Client: My target is a flavodoxin from Chloroflexota.

Target sequence: MYRILVTYASKIGSTIDVAEVIAKMLEDHDIRVDLYEIENAPSDLDKYDAVVVGSPIRRGAWLPEAVNFVKQHKAALYRKPVAYFVTCLTLQNDTPENHNEVYHYIDPVLDMLHPIDVGLFAGKLDTEELPLATRLMMRLKRVKEGDFRDWDLIRHWALHLRQMIKSRLQDPVLA

Starting minibinder: MRIYYEFSDPKQVTITARSGREYVLLIRLVFPYDEDGNPLPSSWDVLVHSKGRRSEYYRLKDEDEVRELIRRIRRR

A model of the two together, with the target as the first chain:
């Protein structure tokens, strides 16, 4: 029985929903998945065979709690398969330039630990949760609200990641 | 139009450039197709990372472009 941790920074529903779908798709008859917001994640990661860490992009960066999670647990994470996922509104437009920008935003965690894969996913824009001044600015610029998450991409990425994790755990020489 | 994706497993390649600087590449084939199952142009997706430097992402059309990217990195 393999155990996978899926953990994420954010209290907003759009990233939480992505983490939930990833966790569900990683589950299998021989895989148990624990899903935690980072603030509630176990401090001891030794029971996990693999770890998935996710965060939205805010102000051009992963949230600090996600970066700090990787930093705090670097020694434990170094010896096991690790994947990252990112939600970012920019990714509603699938261009090489937008992907390049989003990868730059996670350079701090790439510097600390290089993952086996990175999932880049579009986010959701709901202006009702934003300060009034920001909402007015977005109306003046005619910024489009919407849910741009590609659920088929997210599910397919997670199922592919599951197979990669199983392969690495079943044949440690490939690690 | 709805686009679906198939992927190869990512391959990690470490390159030491002439400067002595190490680069880690994450290389993957991506096979997009439409909702009718028709293939769309595939790509070689390459993430290039070196500690303390800005990551670079390339969507390359074929293996020759990947080899040229590797050669360019080696000359850094």
């Amino acid at each position: 029985m393999y155990r996978i941790l899926v953990t994420y920074a954010s209290k907003i529903g759009s990233t939480i929903d992505v983490a939930e779908v990833i966790a569900k798709m990683l589950e299998d008859h021989d895989i148990r998945v624990d899903l935690y917001e980072i603030e509630n994640a176990p401090s001891d990661l030794d029971k996990y065979d693999a770890v998935v860490v996710g965060s939205p992009i805010r102000r051009g960066a992963w949230l600090p709690e996600a970066v700090n999670f990787v930093k705090q647990h670097k020694a434990a994470l170094y010896r096991k398969p690790v994947a990252y996922f990112v939600t970012c509104l920019t990714l509603q437009n699938d261009t090489p330039e937008n992907h390049n920008e989003v990868y730059h935003y996670i350079d701090p965690v790439l510097d600390m630990l290089h993952p086996i894969d990175v999932g880049l996913f579009a986010g959701k824009l709901d202006t009702e949760e934003l300060p009034l001044a920001t909402r007015l600015m977005m109306r003046l610029k005619r910024v489009k609200e919407g849910d741009f998450r590609d659920w088929d991409l997210i599910r397919h990425w997670a199922l592919h990641l599951r197979q990669m994790i199983k392969s690495r755990l079943q044949d440690p020489v490939l690690a | 139009m709805r686009i679906y994706y198939e992927f190869s497993d990512p391959k990690q390649v470490t390159i030491t450039a002439r400067s002595g600087r190490e680069y880690v590449l994450l290389i993957r084939l991506v096979f997009p197709y439409d909702e009718d199952g028709n293939p769309l142009p595939s790509s070689w997706d390459v993430l290039v990372h070196s500690k303390g430097r800005r990551s670079e992402y390339y969507r390359l059309k074929d293996e020759d472009e990947v080899r040229e990217l590797i050669r360019r990195i080696r000359r850094r």

Consultant: The structures here are models, and every effect on binding is an estimate that no experiment has tested.

Client: Up, down or flat: how does mutating the binder with P10S/E63L affect binding?

Consultant: Up, by prediction. Loop residue P10 rested against target D117 and M164; serine keeps M164 and hydrogen-bonds to D117. That bond is a plausible cause, since helix position 63 makes no lasting contact, but this step cannot separate the mutations. The variant becomes the template.

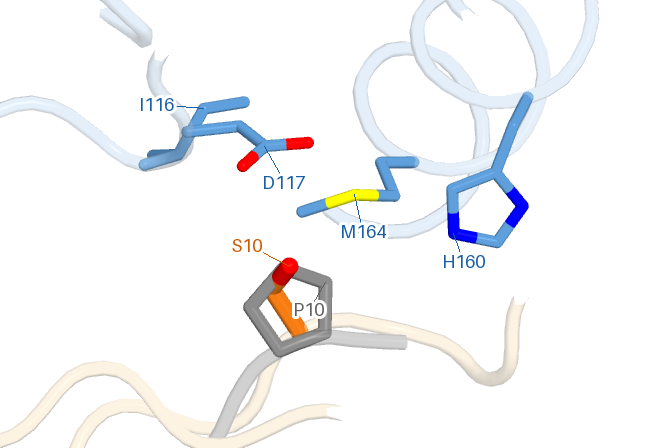
P10S near target D117 and M164, with the old side chain gray, the new orange and target residues blue. Dashes in these pictures mark polar contacts in a single prediction; the text follows the consensus of the predictions, so the two can differ.

Client: Which way does Y5K/Y57H shift affinity?

Consultant: Sharply downward in the models. K5 trades packing on target L153 for a salt bridge to D94, while the smaller H57 loses target P96. The new charge pair apparently cannot offset the lost packing. The template stays.

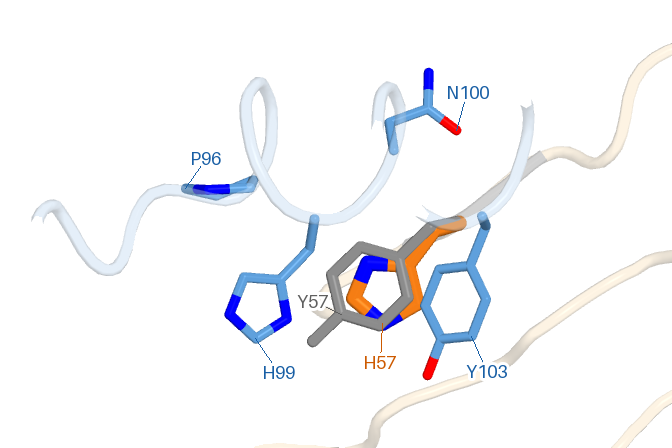
Y57H beside target P96, H99, N100 and Y103.

Client: Does S8L/R54L/Y57N make the binder stick better?

Consultant: No, predicted binding is far worse, with no reliable placement on the target. Removing Y57's ring from target P96, H99, N100 and Y103 may be responsible, though the other mutations could contribute.

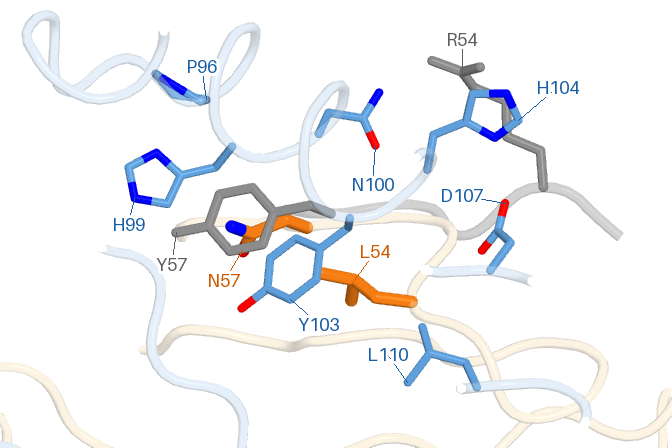
Y57N and R54L overlaid on the template's pose, near target Y103 and H104.

Client: Up, down or flat for Y4W/L47P/S55Y?

Consultant: Far down, and the models cannot settle on a complex. Proline may disrupt the strand where L47 meets target Y103, and tyrosine may not fit where the small S55 hydrogen-bonds to target D107.

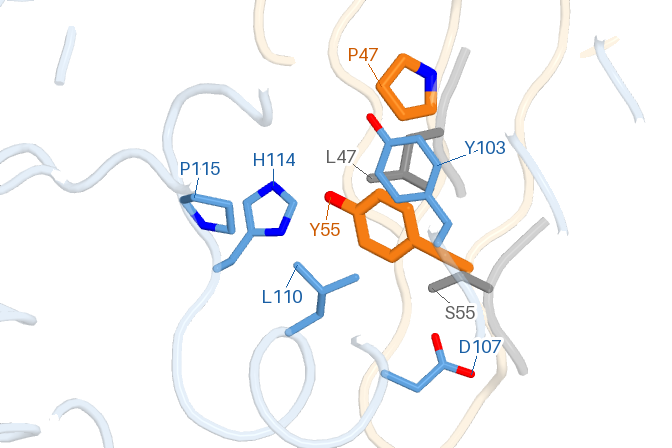
S55Y and L47P near target Y103, D107 and L110.

Client: In which direction does R54G move affinity?

Consultant: Neither; predicted affinity is about unchanged. Glycine gives up this loop's hydrogen bond and packing with target H104, which suggests the arginine is dispensable. The template keeps R54.

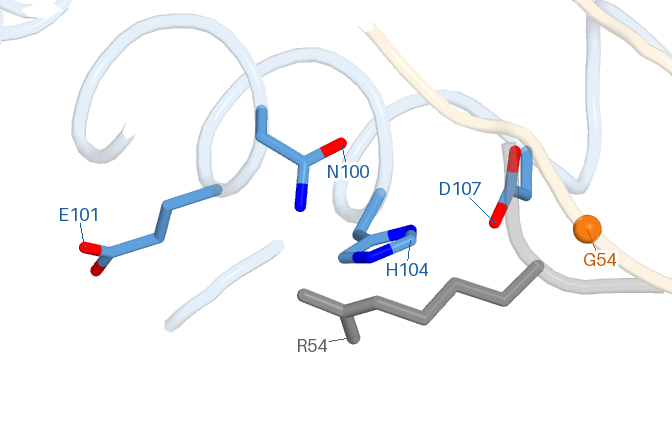
R54G near target H104 and D107.

Client: Does H49F improve binding?

Consultant: No, it is predicted to weaken it. On the fourth strand, H49 hydrogen-bonds to target D111's side chain and backbone. Phenylalanine still lies against target L110 and H114 but cannot form those bonds, the likely cost.

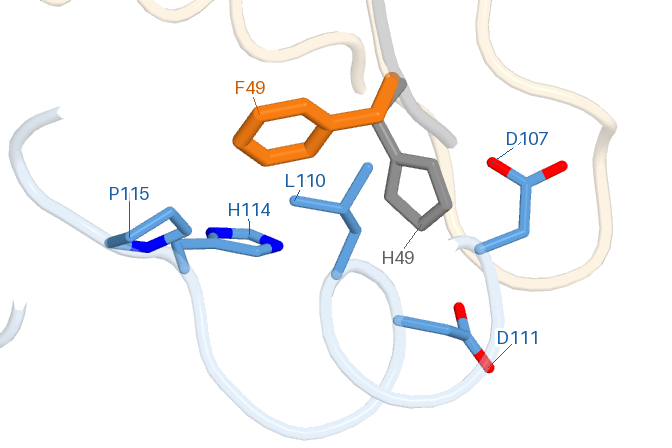
H49F among target L110, D111 and H114.

Client: Is Q12H/L47V/E56F up, down or flat?

Consultant: Down, computationally. Positions 12 and 56 only graze the target, and V47 still meets target Y103, so local contacts explain little. Elsewhere, binder R2 loses its salt bridge to D152, and binder L26 slips off H114 and I116.

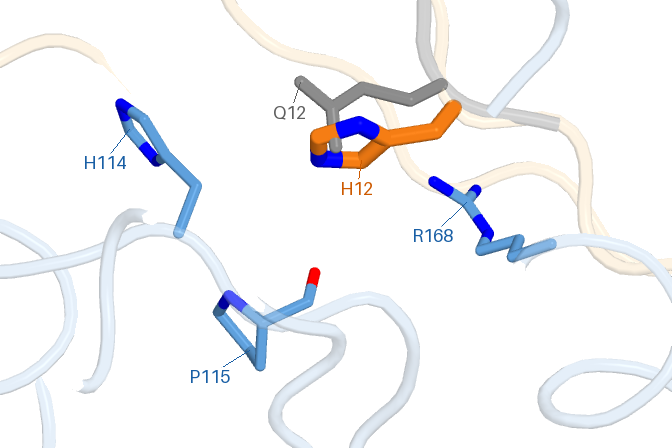
Q12H near target H114, P115 and R168.

Client: Where does Y5K/S8A/L26E send affinity?

Consultant: Steeply downward, by prediction. K5 again swaps target L153 for D94, and A8 loses a backbone bond to target H160. E26 hydrogen-bonds to target H114 but gives up leucine's packing there and on I116. Its charge may also sit poorly near target D117.

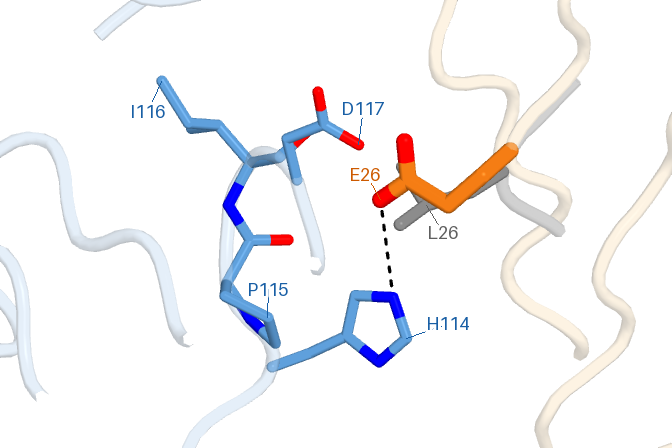
L26E beside target H114, I116 and D117.

Client: Does S10A/H49F tighten binding?

Consultant: No, modeled binding is much weaker. The hydrogen bonds to target D117 and D111 both disappear. H49F alone fell less, suggesting that S10's hydroxyl helps.

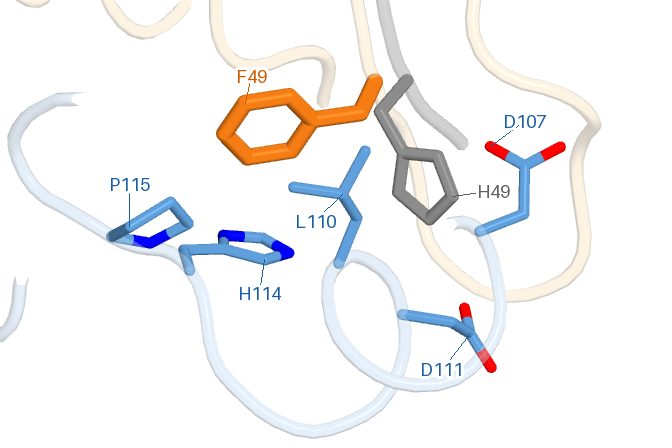
H49F near target D111, H114 and P115.

Client: Up, down or flat with R28P/R54Y?

Consultant: Far down in the predictions, with no dependable binding position. Proline removes R28's salt bridge to target D117 and may distort the third strand. Position 54 tolerated glycine, so I suspect R28P, though a bulky tyrosine could also interfere.

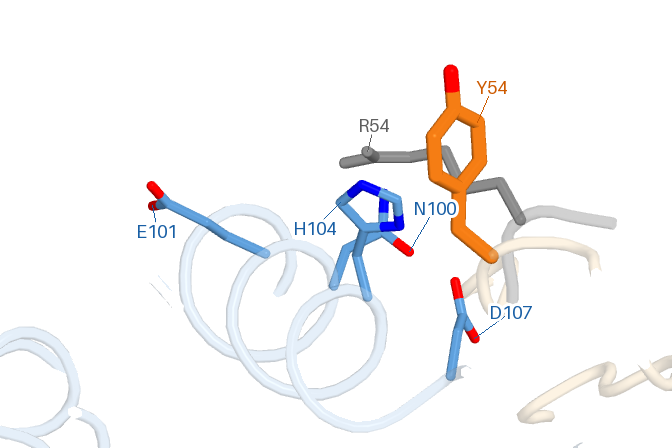
R54Y overlaid on the template's pose, near target H104 and D107.

Client: How does L26F shift affinity?

Consultant: Downward, the models suggest. The ring keeps target H114 but moves from I116 to P115, and binder R2 loses its bridge to D152. Leucine's smaller, branched shape seems to fit this patch better.

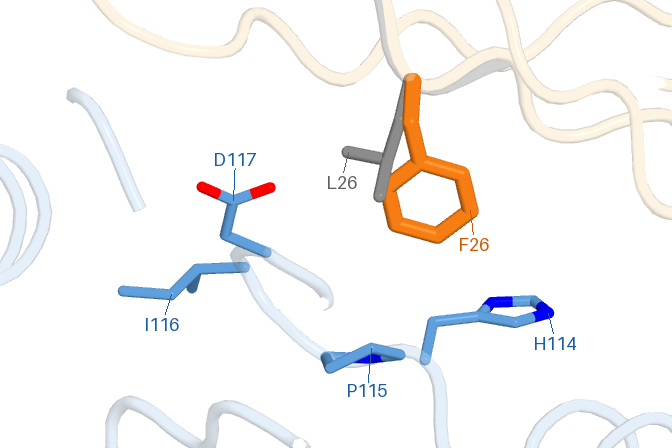
L26F beside target H114, P115 and I116.

Client: Does F7H/Y57G strengthen the grip?

Consultant: No, the predicted grip is far weaker. F7 lay against target L153, H156 and H160, whereas the more polar histidine holds no lasting contact. G57 keeps only its backbone bond to target N100. Either loss of aromatic packing could explain the fall.

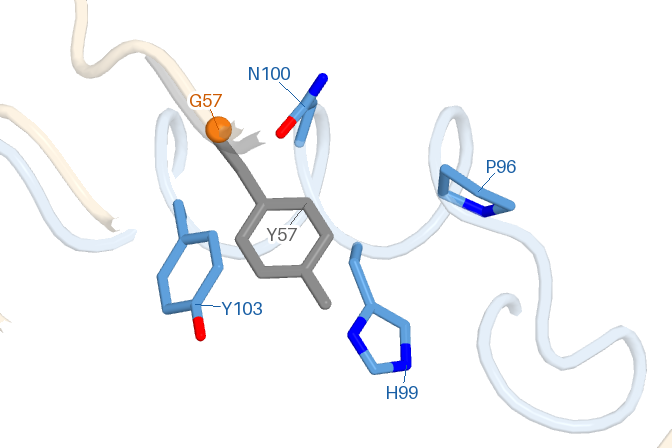
Y57G beside target P96, H99, N100 and Y103.

Client: And H49N: up, down or flat?

Consultant: Up, by prediction. Asparagine keeps target L110 and a hydrogen bond to D111, and now hydrogen-bonds to H114 instead of just resting on it. An amide both donates and accepts, which probably suits these neighbors in a way phenylalanine could not. This becomes the template.

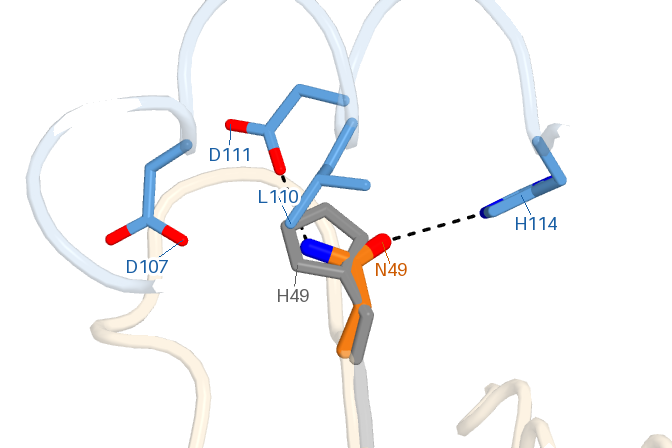
H49N among target L110, D111 and H114.

Client: Which direction for S10Y/R28W?

Consultant: Strongly downward; no convincing complex is predicted. Both binder residues engaged target D117, S10 by hydrogen bond and R28 by salt bridge. Large rings remove the charge pairing and may crowd the site.

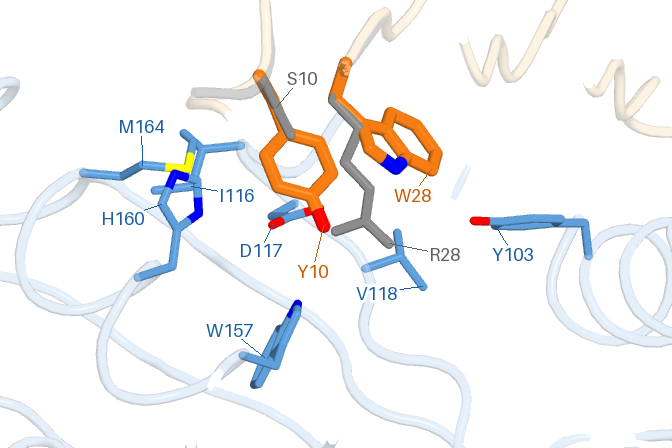
S10Y and R28W overlaid on the template's pose, near target D117, W157 and M164.

Client: Does E6F/R28K/F31H help it stick?

Consultant: Yes, predicted binding improves. F6 rests on target H156, where glutamate had no lasting contact, K28 preserves the D117 salt bridge, and position 31 stays out of contact. Binder F7 also reaches W157, and S10's hydrogen bond moves from D117 to H160. The added packing may help, but no mutation is isolated. All three join the template.

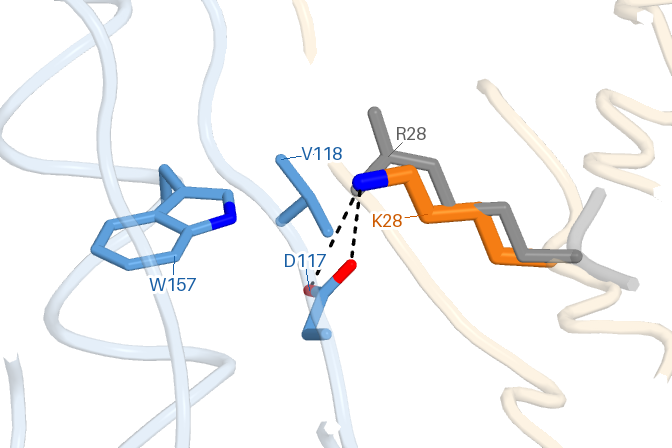
R28K near target D117, V118 and W157.

Client: Up, down or flat for L47I/N49D/R54M?

Consultant: Far down, with the modeled placement now unreliable. D49 would put a negative charge beside target D111, a plausible culprit. I47 could also disturb packing on target Y103 and L110.

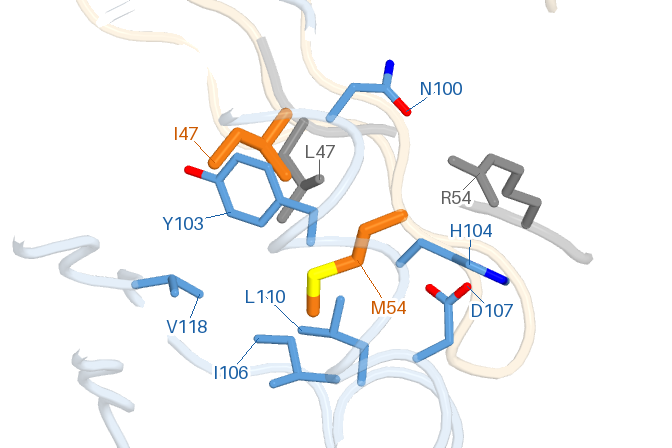
R54M and L47I overlaid on the template's pose, near target Y103, H104 and L110.

Client: Which way does R2K/K28D move affinity?

Consultant: Sharply downward by prediction, again without a trustworthy complex. D28 would turn attraction to target D117 into repulsion. K2 stays positive but might not span target D150 and D152 as arginine does.

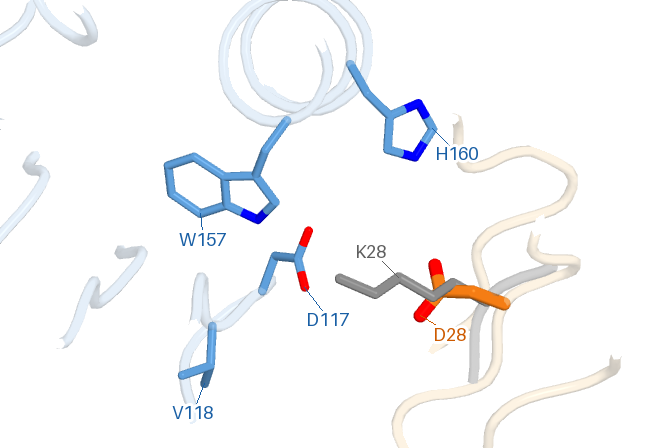
K28D overlaid on the template's pose, near target D117 and W157.

Client: Which design comes out best overall?

Consultant: The one carrying E6F/P10S/R28K/F31H/H49N/E63L. It is predicted to bind far better than the start, with a confidently modeled interface.

Final sequence: MRIYYFFSDSKQVTITARSGREYVLLIKLVHPYDEDGNPLPSSWDVLVNSKGRRSEYYRLKDLDEVRELIRRIRRR

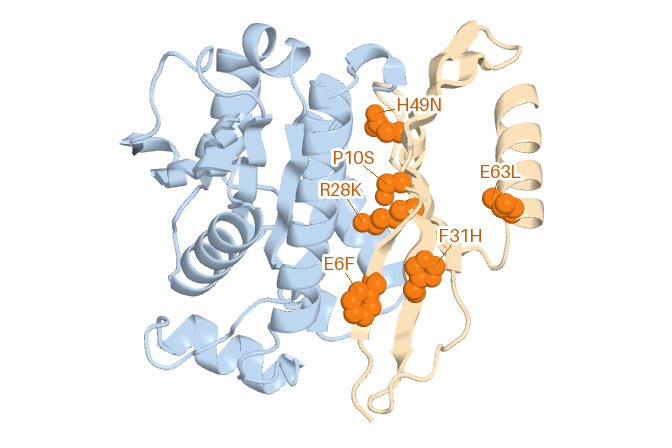
The final complex, with the target pale blue, the binder pale orange and side chains that differ from the start as orange spheres.

Client: So what does this target want from a binder?

Consultant: The predictions favor aromatic packing on its helices: binder Y5, F6 and F7 along target L153, H156, W157 and H160, and binder Y57 across P96, H99, N100 and Y103. Between these patches they favor leucine at 26, near target I116, and at 47, on target Y103 and L110.

The target's acidic residues appear to want positive or neutral polar partners. That means binder R2 for D150 and D152, lysine or arginine at 28 for D117, R59 for D94, S55 for D107, and asparagine at 49 for D111 and H114. A small serine at 10 suits the region by target H160 and M164, while binder R54 looks optional.

The models argue against phenylalanine at 26 or 49. They also disfavor acids at 26, 28 or 49, prolines in the contacting strands, large rings at 10 or 55, and replacing the aromatics at 5, 7 or 57, though that evidence comes from combined mutations and is less certain.